Mutations in an antibody Fv directed at a Methanobrevibacter plasmid stabilization system protein

The target is a plasmid stabilization system protein from Methanobrevibacter: MSLKKDTYNITLTPSADKYLKHLSKRNKDDVKRIIDTIKEIPDNQYNYKSLEGKFKGAKRARTGDYRIIFTINKKNKPFEIRIHEIGLRKNIYK

The starting Fv, with heavy and light chains each numbered sequentially: VH: EVQLVESGGGLVQPGGSLRLSCSASGFTFSDYNMHWVRQVPGKGLVWISFTSSDGSNTAYADSVRGRFIISRDNAKNTLYLEMNNLRGEDTAVYYCARNNNGKDDWGQGTLVTVSS VL: DIQLTQSPDSLAVSLGERATINCKSSQSLNEGGRSLLLYNWYQQRPGQPPRLLIHWASDRASGVPDRFSGSGFGTDFTLTITSLQAEDVAIYYCQQSYNNRGTFGQGTKLEIK

Computed backbone of the complex, before any changes:
Amino acid sequence: MSLKKDTYNITLTPSADKYLKHLSKRNKDDVKRIIDTIKEIPDNQYNYKSLEGKFKGAKRARTGDYRIIFTINKKNKPFEIRIHEIGLRKNIYK
Amino acid sequence: EVQLVESGGGLVQPGGSLRLSCSASGFTFSDYNMHWVRQVPGKGLVWISFTSSDGSNTAYADSVRGRFIISRDNAKNTLYLEMNNLRGEDTAVYYCARNNNGKDDWGQGTLVTVSS
Amino acid sequence: DIQLTQSPDSLAVSLGERATINCKSSQSLNEGGRSLLLYNWYQQRPGQPPRLLIHWASDRASGVPDRFSGSGFGTDFTLTITSLQAEDVAIYYCQQSYNNRGTFGQGTKLEIK
Repeated sequence: MSLKKDTYNITLTPSADKYLKHLSKRNKDDVKRIIDTIKEIPDNQYNYKSLEGKFKGAKRARTGDYRIIFTINKKNKPFEIRIHEIGLRKNIYK
Repeated sequence: EVQLVESGGGLVQPGGSLRLSCSASGFTFSDYNMHWVRQVPGKGLVWISFTSSDGSNTAYADSVRGRFIISRDNAKNTLYLEMNNLRGEDTAVYYCARNNNGKDDWGQGTLVTVSS
Repeated sequence: DIQLTQSPDSLAVSLGERATINCKSSQSLNEGGRSLLLYNWYQQRPGQPPRLLIHWASDRASGVPDRFSGSGFGTDFTLTITSLQAEDVAIYYCQQSYNNRGTFGQGTKLEIK
């Protein structure tokens, strides 16, 4: 059963917002795919593994070569999904 | 079929009180967050208040905070708005609305007129 | 509270043509990020309650024709209506749902030229 999207706030850090704005000038289709992947996070939250190392405590979604680093905070309602970083697989962990 | 029916509107003097009701049918009321939205005739939509599906979390627009109280009775499938210390600017049609993952449901509204 | 500003306040467009309505949010990045996906568009025809057209910036609601589309993220959002039809005469509102609040824009009146 799908979770109710209205119980989540989805926010971008300045870094994630800047990346999407830059990408939107070059490839709007990829921006759409990234946004669609973000929209799926509430319904797929049990399918994301927690990351280690640099992004300890965060989770990762992917679409093609893109990686989306996020956290889910359920301390208060509405729950928060915060998008920390967006980038290509080869670049995002450095 | 989903129905939301507002009632309890009417004419009230400034400083008075009213309690609006919204009767829900055609869905499991206790599963859904609910909102009140108002509209002055000929003017735009103004969001007023929210309550979570179990009533544990509420929110209010600044213009009504401290005067209006949203509540719900899930056993009776009813949403409420208690309106106190009413002012002329509270004159509007009041709608209840359901959030439903890309599908909305609104009542037809109930008119509140605040006039001396 | 977040303020949403629509532009234009009104427009007139010929049948079959394209209408574009913009919505800008006062929410800033320095306030702990911004809501990405909780922007909606509503249509209100005369004498009717509002009708959801677009939710989460770009997802069409059930029963909404393909000629309606939404786009944008962050603070700048757009509703586009292509192949404008007579029944599209209405007032259009953007809405941001943030922290359980449902702020509306001031509305844009769409007329047929």

All structures and binding outcomes here are computed predictions rather than measurements.

1. The first candidate is light L38Q+S97G+Y98H. Leu38 rests against target Asn9, Ser97 grazes it, and Tyr98 covers target Asn9 and Thr11. The binder bearing these mutations is predicted to stick better than the starting design and becomes the baseline. Gln38 hydrogen-bonds to the target backbone at Tyr8 and contacts Asn9 and Ile10, while Gly97 still grazes Asn9 and His98 keeps only Asn9. An amide plausibly suits this strand's exposed backbone, although the mutations are not tested separately.

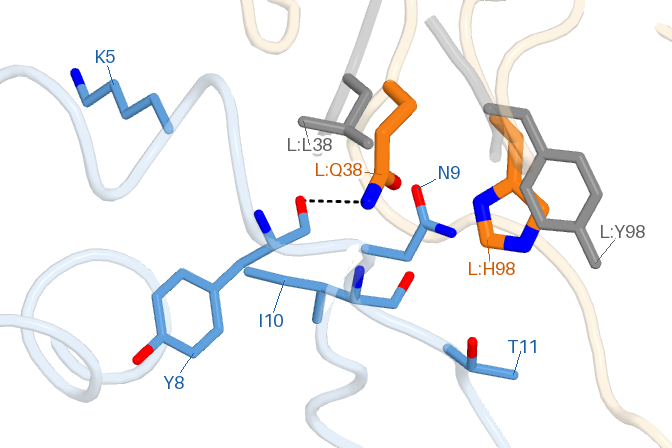
Light L38Q and Y98H beside target Tyr8, Asn9, Ile10 and Thr11, with old side chains gray, new ones orange and target residues blue. Here and below, any dashes link polar atoms that lie close in one sampled model; a bond that most other predictions lack is treated as absent in the text.

2. In light E31K+G33R+W56Y, Glu31 and Gly33 begin by brushing target Arg82, and Trp56 lies against target Lys5, Ile10 and Lys39. This variant is predicted to bind far worse than the baseline. No reliable complex emerges. Added positive charge near Arg82 and a smaller ring at 56 are both possible causes.

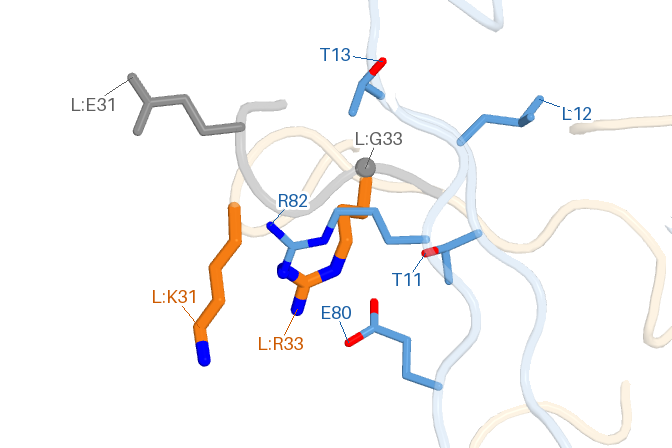
Light G33R and E31K near target Thr11, Leu12, Thr13, Glu80 and Arg82.

3. Light L36F alters a leucine that pairs backbone to backbone with target Ile10 and nestles among Ile10, Leu12 and Ile38. Should the binder carry it, predicted affinity falls sharply. Phe36 merely skims Ile10 and Thr11, and the pairing is lost, though light Gln38 gains a hydrogen bond to target Asn9. The rigid ring seems to fit this hydrophobic patch less well than leucine.

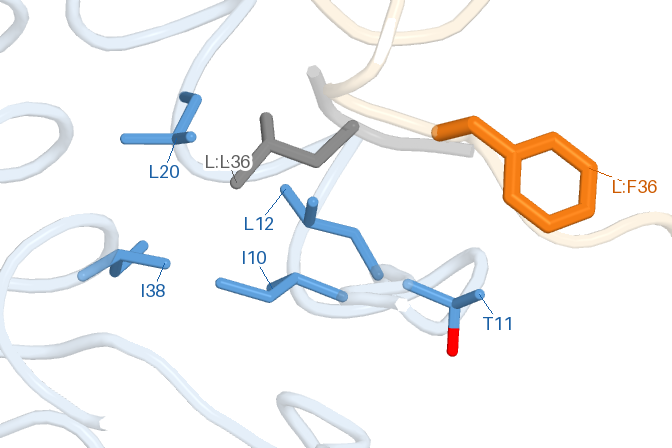
Light L36F with target Ile10, Thr11, Leu12, Leu20 and Ile38.

4. The next candidate combines heavy N100G with light W56F+D59L. Asn100 hardly reaches target Asp6, Trp56 contacts target Lys5, Ile10 and Lys39, and Asp59 forms salt bridges with both lysines. The resulting binder is expected to stick far worse than the baseline, and it cannot be placed with confidence. Leucine cannot pair with lysine's charge and phenylalanine offers less surface than tryptophan, so either may contribute.

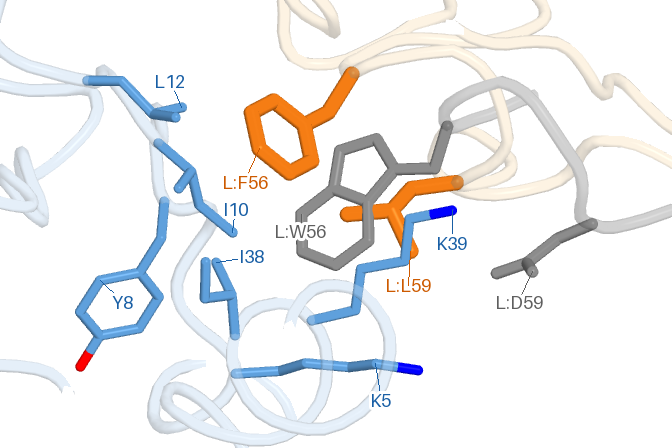
Light W56F and D59L near target Lys5, Ile10 and Lys39.

5. Light Q38V replaces the glutamine that bonds to the backbone of target Tyr8 and touches Asn9 and Ile10. The Q38V variant is predicted to bind worse. Val38 makes no lasting contact. This single change suggests that the position needs glutamine's reach and polar tip, in keeping with the first candidate.

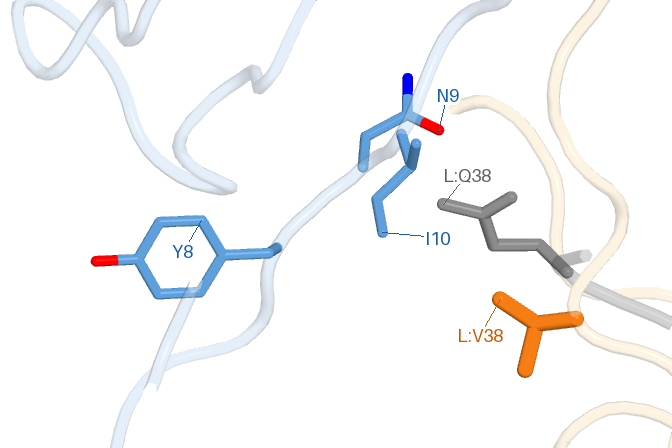
Light Q38V beside target Tyr8, Asn9 and Ile10.

6. Light L29D+G32V+R34D changes much of CDR-L1. Leu29 leans on target Pro14 and Asp17, the Gly32 backbone bonds to target Arg82, and Arg34 pairs with the target Leu12 backbone and forms a salt bridge to Asp17, despite nearby Lys21. With these mutations, computed affinity drops steeply. The binder shifts, Asp29 and Val32 disengage, Asp34 rests on target Thr11, and light Leu36 loses its backbone pairing. Repulsion between the new carboxylates and Asp17 is a likely factor.

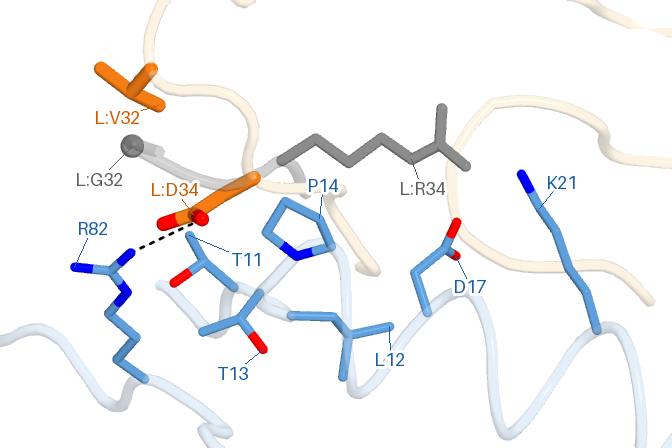
Light R34D and G32V near target Leu12, Pro14, Asp17, Lys21 and Arg82.

7. Heavy D31S accompanies light R34K+H98Y. Asp31 has no persistent contact, Arg34 holds target Leu12 and Asp17, and His98 touches target Asn9. This binder is predicted to stick worse than the baseline. Ser31 remains free and Tyr98 regains target Thr11, but Lys34 loses the backbone pairing and salt bridge, and light Gly32 releases target Arg82. Positive charge alone may be insufficient at 34, where arginine's broad guanidinium group could matter.

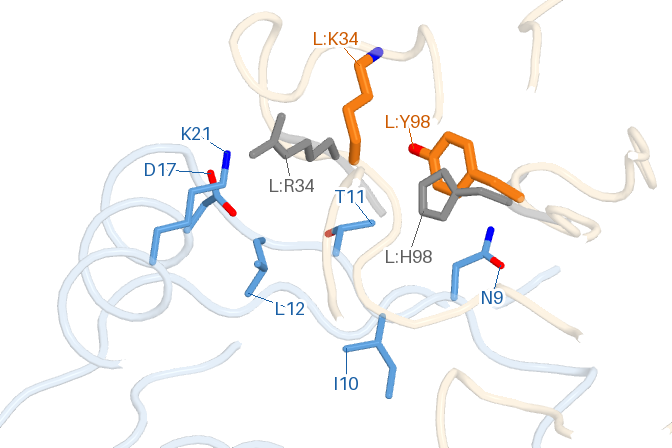
Light R34K and H98Y with target Asn9, Thr11, Leu12 and Asp17.

8. Light L37F enlarges a leucine that lies against target Ile35 and Lys39. The variant is expected to bind worse. Phe37 keeps those neighbours and adds target Ile10 and Ile38, so the contacts do not explain the decline.

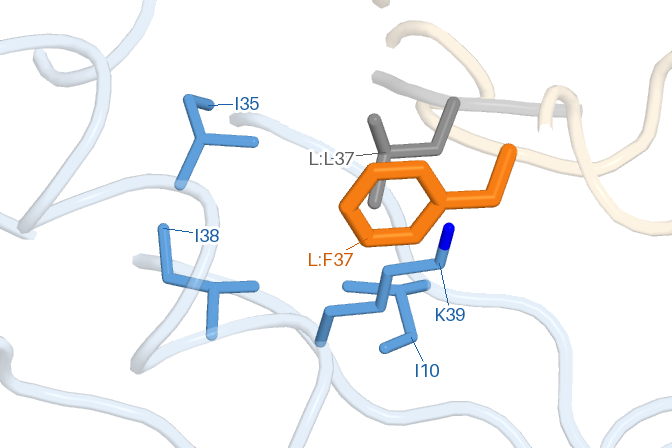
Light L37F among target Ile10, Ile35, Ile38 and Lys39.

9. Light L37F+D59N+G97W changes Leu37, beside target Ile35 and Lys39; Asp59, paired with target Lys5 and Lys39; and Gly97, just within reach of target Asn9. Should the binder carry all three, its predicted affinity falls a long way. No dependable binding mode is found. Since L37F alone costs less, the lost charge at 59 or the bulk at 97 presumably adds to the penalty.

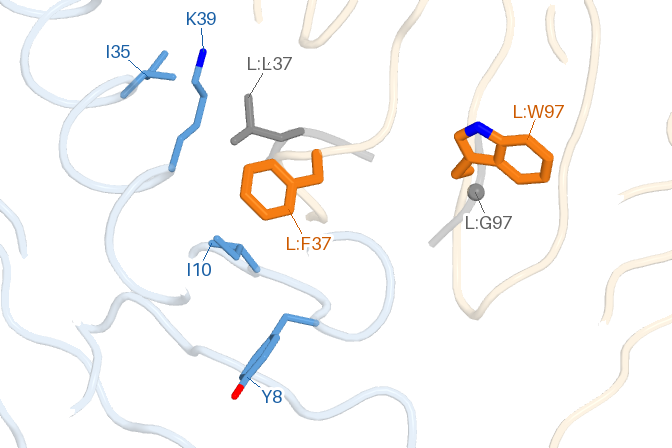
Light L37F and G97W with target Tyr8, Ile10, Ile35 and Lys39.

10. In light R34K+W56Q+H98P, the original residues engage target Leu12 and Asp17 (Arg34), Lys5, Ile10 and Lys39 (Trp56), and Asn9 (His98). The binder bearing these mutations is modelled to stick worse than the baseline. Its position shifts, Lys34 only skirts Thr11 and Leu12, and Pro98 loses contact. Gln56 retains the backbone hydrogen bond to Lys39 but none of the ring's packing. The loss may be spread over all three sites.

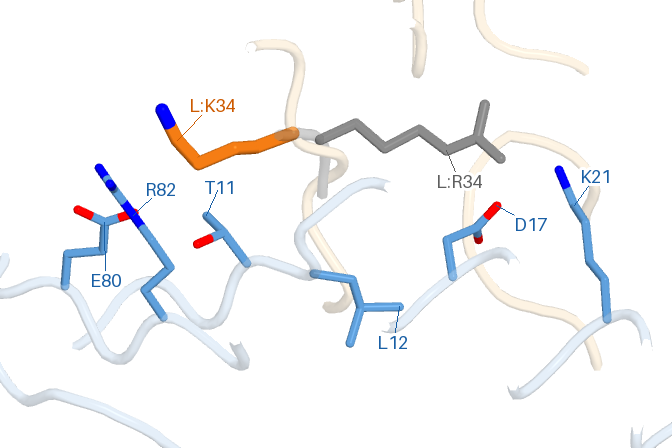
Light R34K near target Thr11, Leu12, Asp17 and Lys21.

11. Light L29A+N30R+D59Y replaces Leu29, against target Pro14 and Asp17; Asn30, at the edge of Pro14; and Asp59, paired with target Lys5 and Lys39. This variant is predicted to bind far worse. Ala29 and Arg30 make no stable contact, while Tyr59 bonds to target Asp36 and lies along Lys39. The binder moves, and light Arg34 trades target Leu12 and Asp17 for Thr11 and Glu80. Losing the hydrophobic contact at 29 and the charge at 59 may let it slip.

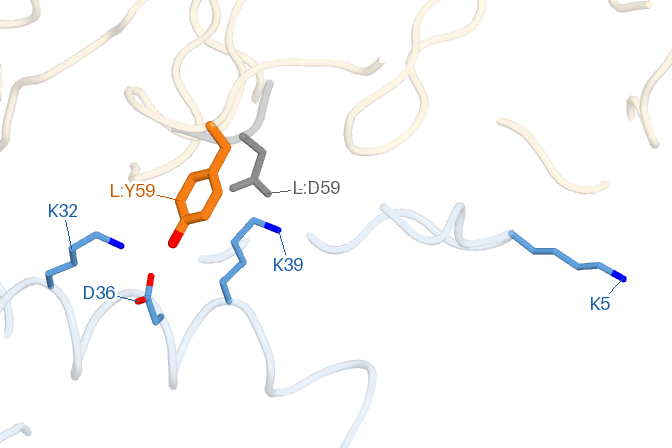
Light D59Y with target Lys5, Lys32, Asp36 and Lys39.

12. Heavy N57S+K103L is joined with light L37M. Asn57 grazes target Lys77, Lys103 has no regular partner, and Leu37 contacts target Ile35 and Lys39. With these mutations, predicted affinity rises, and the candidate becomes the baseline. Met37 contacts target Ile10 and Lys39. Neither new heavy residue engages steadily, but heavy Tyr32 now meets target Lys4 and heavy Asn99 bonds to target Asp6. Flexible methionine may fit well, or removing a lysine may ease approach to a lysine-rich target; neither effect is isolated.

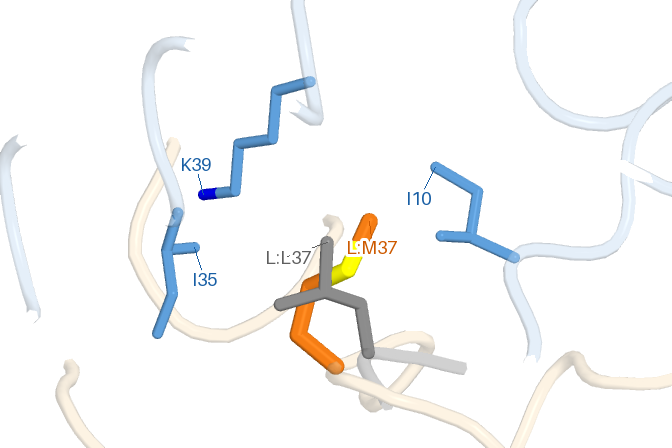
Light L37M beside target Ile10, Ile35 and Lys39.

13. Light L29I swaps the leucine on target Pro14 and Asp17 for its isomer. The binder bearing L29I is predicted to stick better and becomes the baseline. Ile29 keeps the same partners, while heavy Asn101 gains a bond to the target Leu3 backbone and loses one to Asp6. A snugger fit is conceivable, but the contacts give no clear reason.

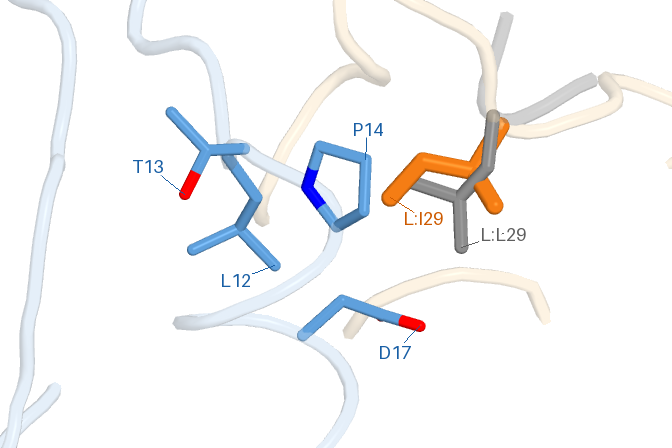
Light L29I against target Pro14 and Asp17.

14. In light G33S+Q38R+S58D, Gly33 starts at the fringe of target Thr11, Leu12 and Arg82, Gln38 bonds to the target backbone at Tyr8 and Ile10, and Ser58 bonds to target Lys39. The variant is expected to bind far worse, and no trustworthy structure results. Arginine may be too long at 38, and unlike glutamine its side chain cannot accept a hydrogen bond, though the other mutations may share responsibility.

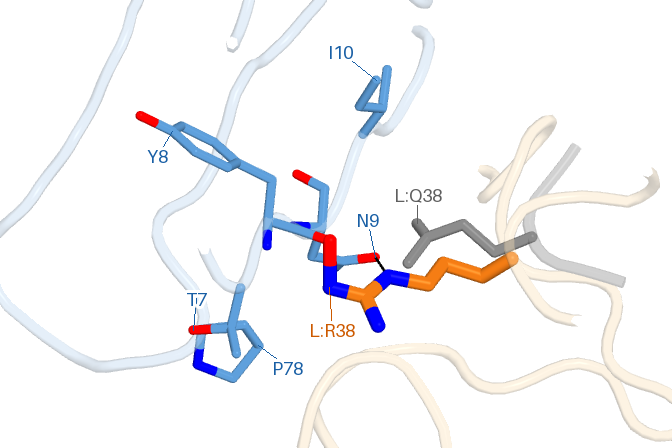
Light Q38R beside target Tyr8, Asn9 and Ile10.

15. Light R34Y+L36F+S58D alters Arg34 and Leu36, which pair with the target backbone at Leu12 and Ile10, and Ser58, which bonds to target Lys39. Should the binder carry this set, its computed affinity falls greatly. Both pairings survive, Phe36 is well surrounded, and Asp58 forms salt bridges with target Lys32 and Lys39. However, Tyr34 touches target Pro14 and Asp17 without a salt bridge, and heavy Asn99 and Asn101 lose contacts near the target's N-terminus. These losses may contribute, and L36F is already unfavorable alone.

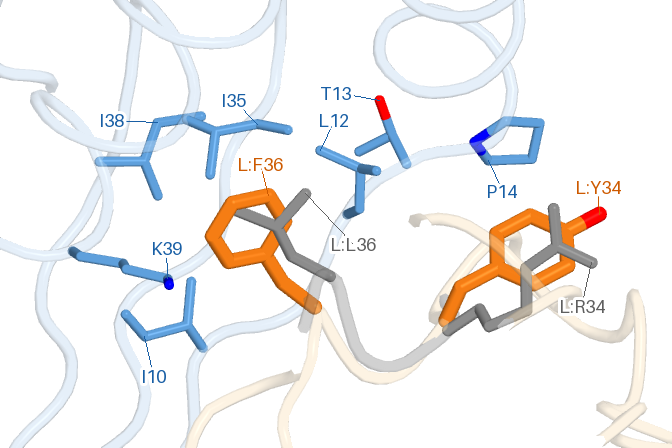
Light L36F and R34Y with target Ile10, Leu12, Pro14, Ile35 and Ile38.

16. Heavy N99D is combined with light E31K+R34Y. Asn99 lies against target Asp6, Glu31 brushes target Arg82, and Arg34 holds target Leu12 and Asp17. This binder is expected to stick far worse than the baseline. Asp99 and Lys31 disengage, Tyr34 only skims Thr11 and Leu12, and the heavy chain loses contacts with target Leu3 and Lys4. Like charges at 99 and 31 may repel their former neighbours, compounding the lost salt bridge.

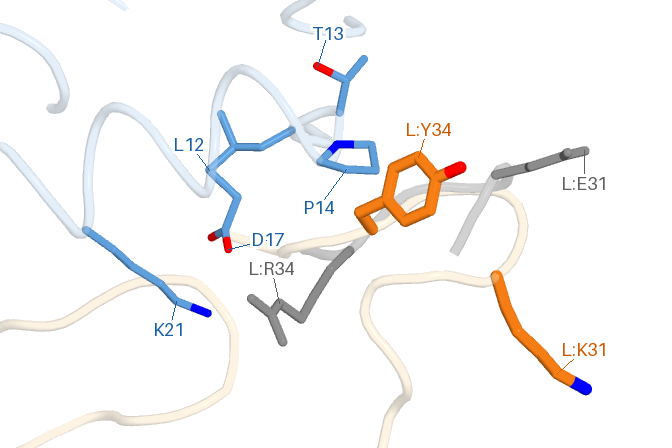
Light R34Y and E31K near target Leu12, Pro14, Asp17 and Lys21.

The best design is candidate 13, predicted to bind far better than the start, with a confidently modelled interface. It carries heavy N57S+K103L and light L29I+L37M+L38Q+S97G+Y98H: VH: EVQLVESGGGLVQPGGSLRLSCSASGFTFSDYNMHWVRQVPGKGLVWISFTSSDGSSTAYADSVRGRFIISRDNAKNTLYLEMNNLRGEDTAVYYCARNNNGLDDWGQGTLVTVSS VL: DIQLTQSPDSLAVSLGERATINCKSSQSINEGGRSLMQYNWYQQRPGQPPRLLIHWASDRASGVPDRFSGSGFGTDFTLTITSLQAEDVAIYYCQQGHNNRGTFGQGTKLEIK

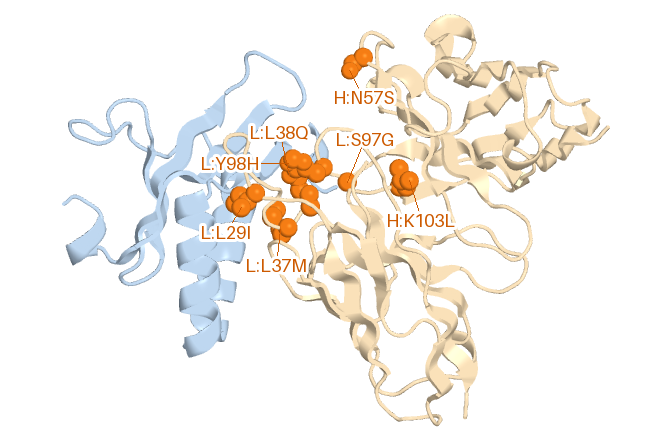
The final complex, with the target pale blue, the binder pale orange and side chains that differ from the start as orange spheres.

The predictions favor a binder whose CDR-L1 runs along the target strand from Tyr8 to Leu12. Single mutations support light Gln38 for bonding to that backbone, Leu36 for the patch formed by target Ile10, Leu12 and Ile38, and Ile29 against target Pro14. They argue against valine at 38 and phenylalanine at 36 or 37, where a flexible aliphatic chain appears preferable.

Evidence from combined mutations is less direct. It favors keeping light Arg34 opposite target Asp17, glycines at light 32 and 33, and light Trp56 and Asp59 around target Lys39. It also cautions against acids facing target Asp6 or Asp17 and positive charges near target Arg82. Light Phe73, which covers target Leu20, Val31 and Ile35, and heavy Asn101, which bonds to the target's N-terminal backbone, also support the modelled interface, but neither is varied here.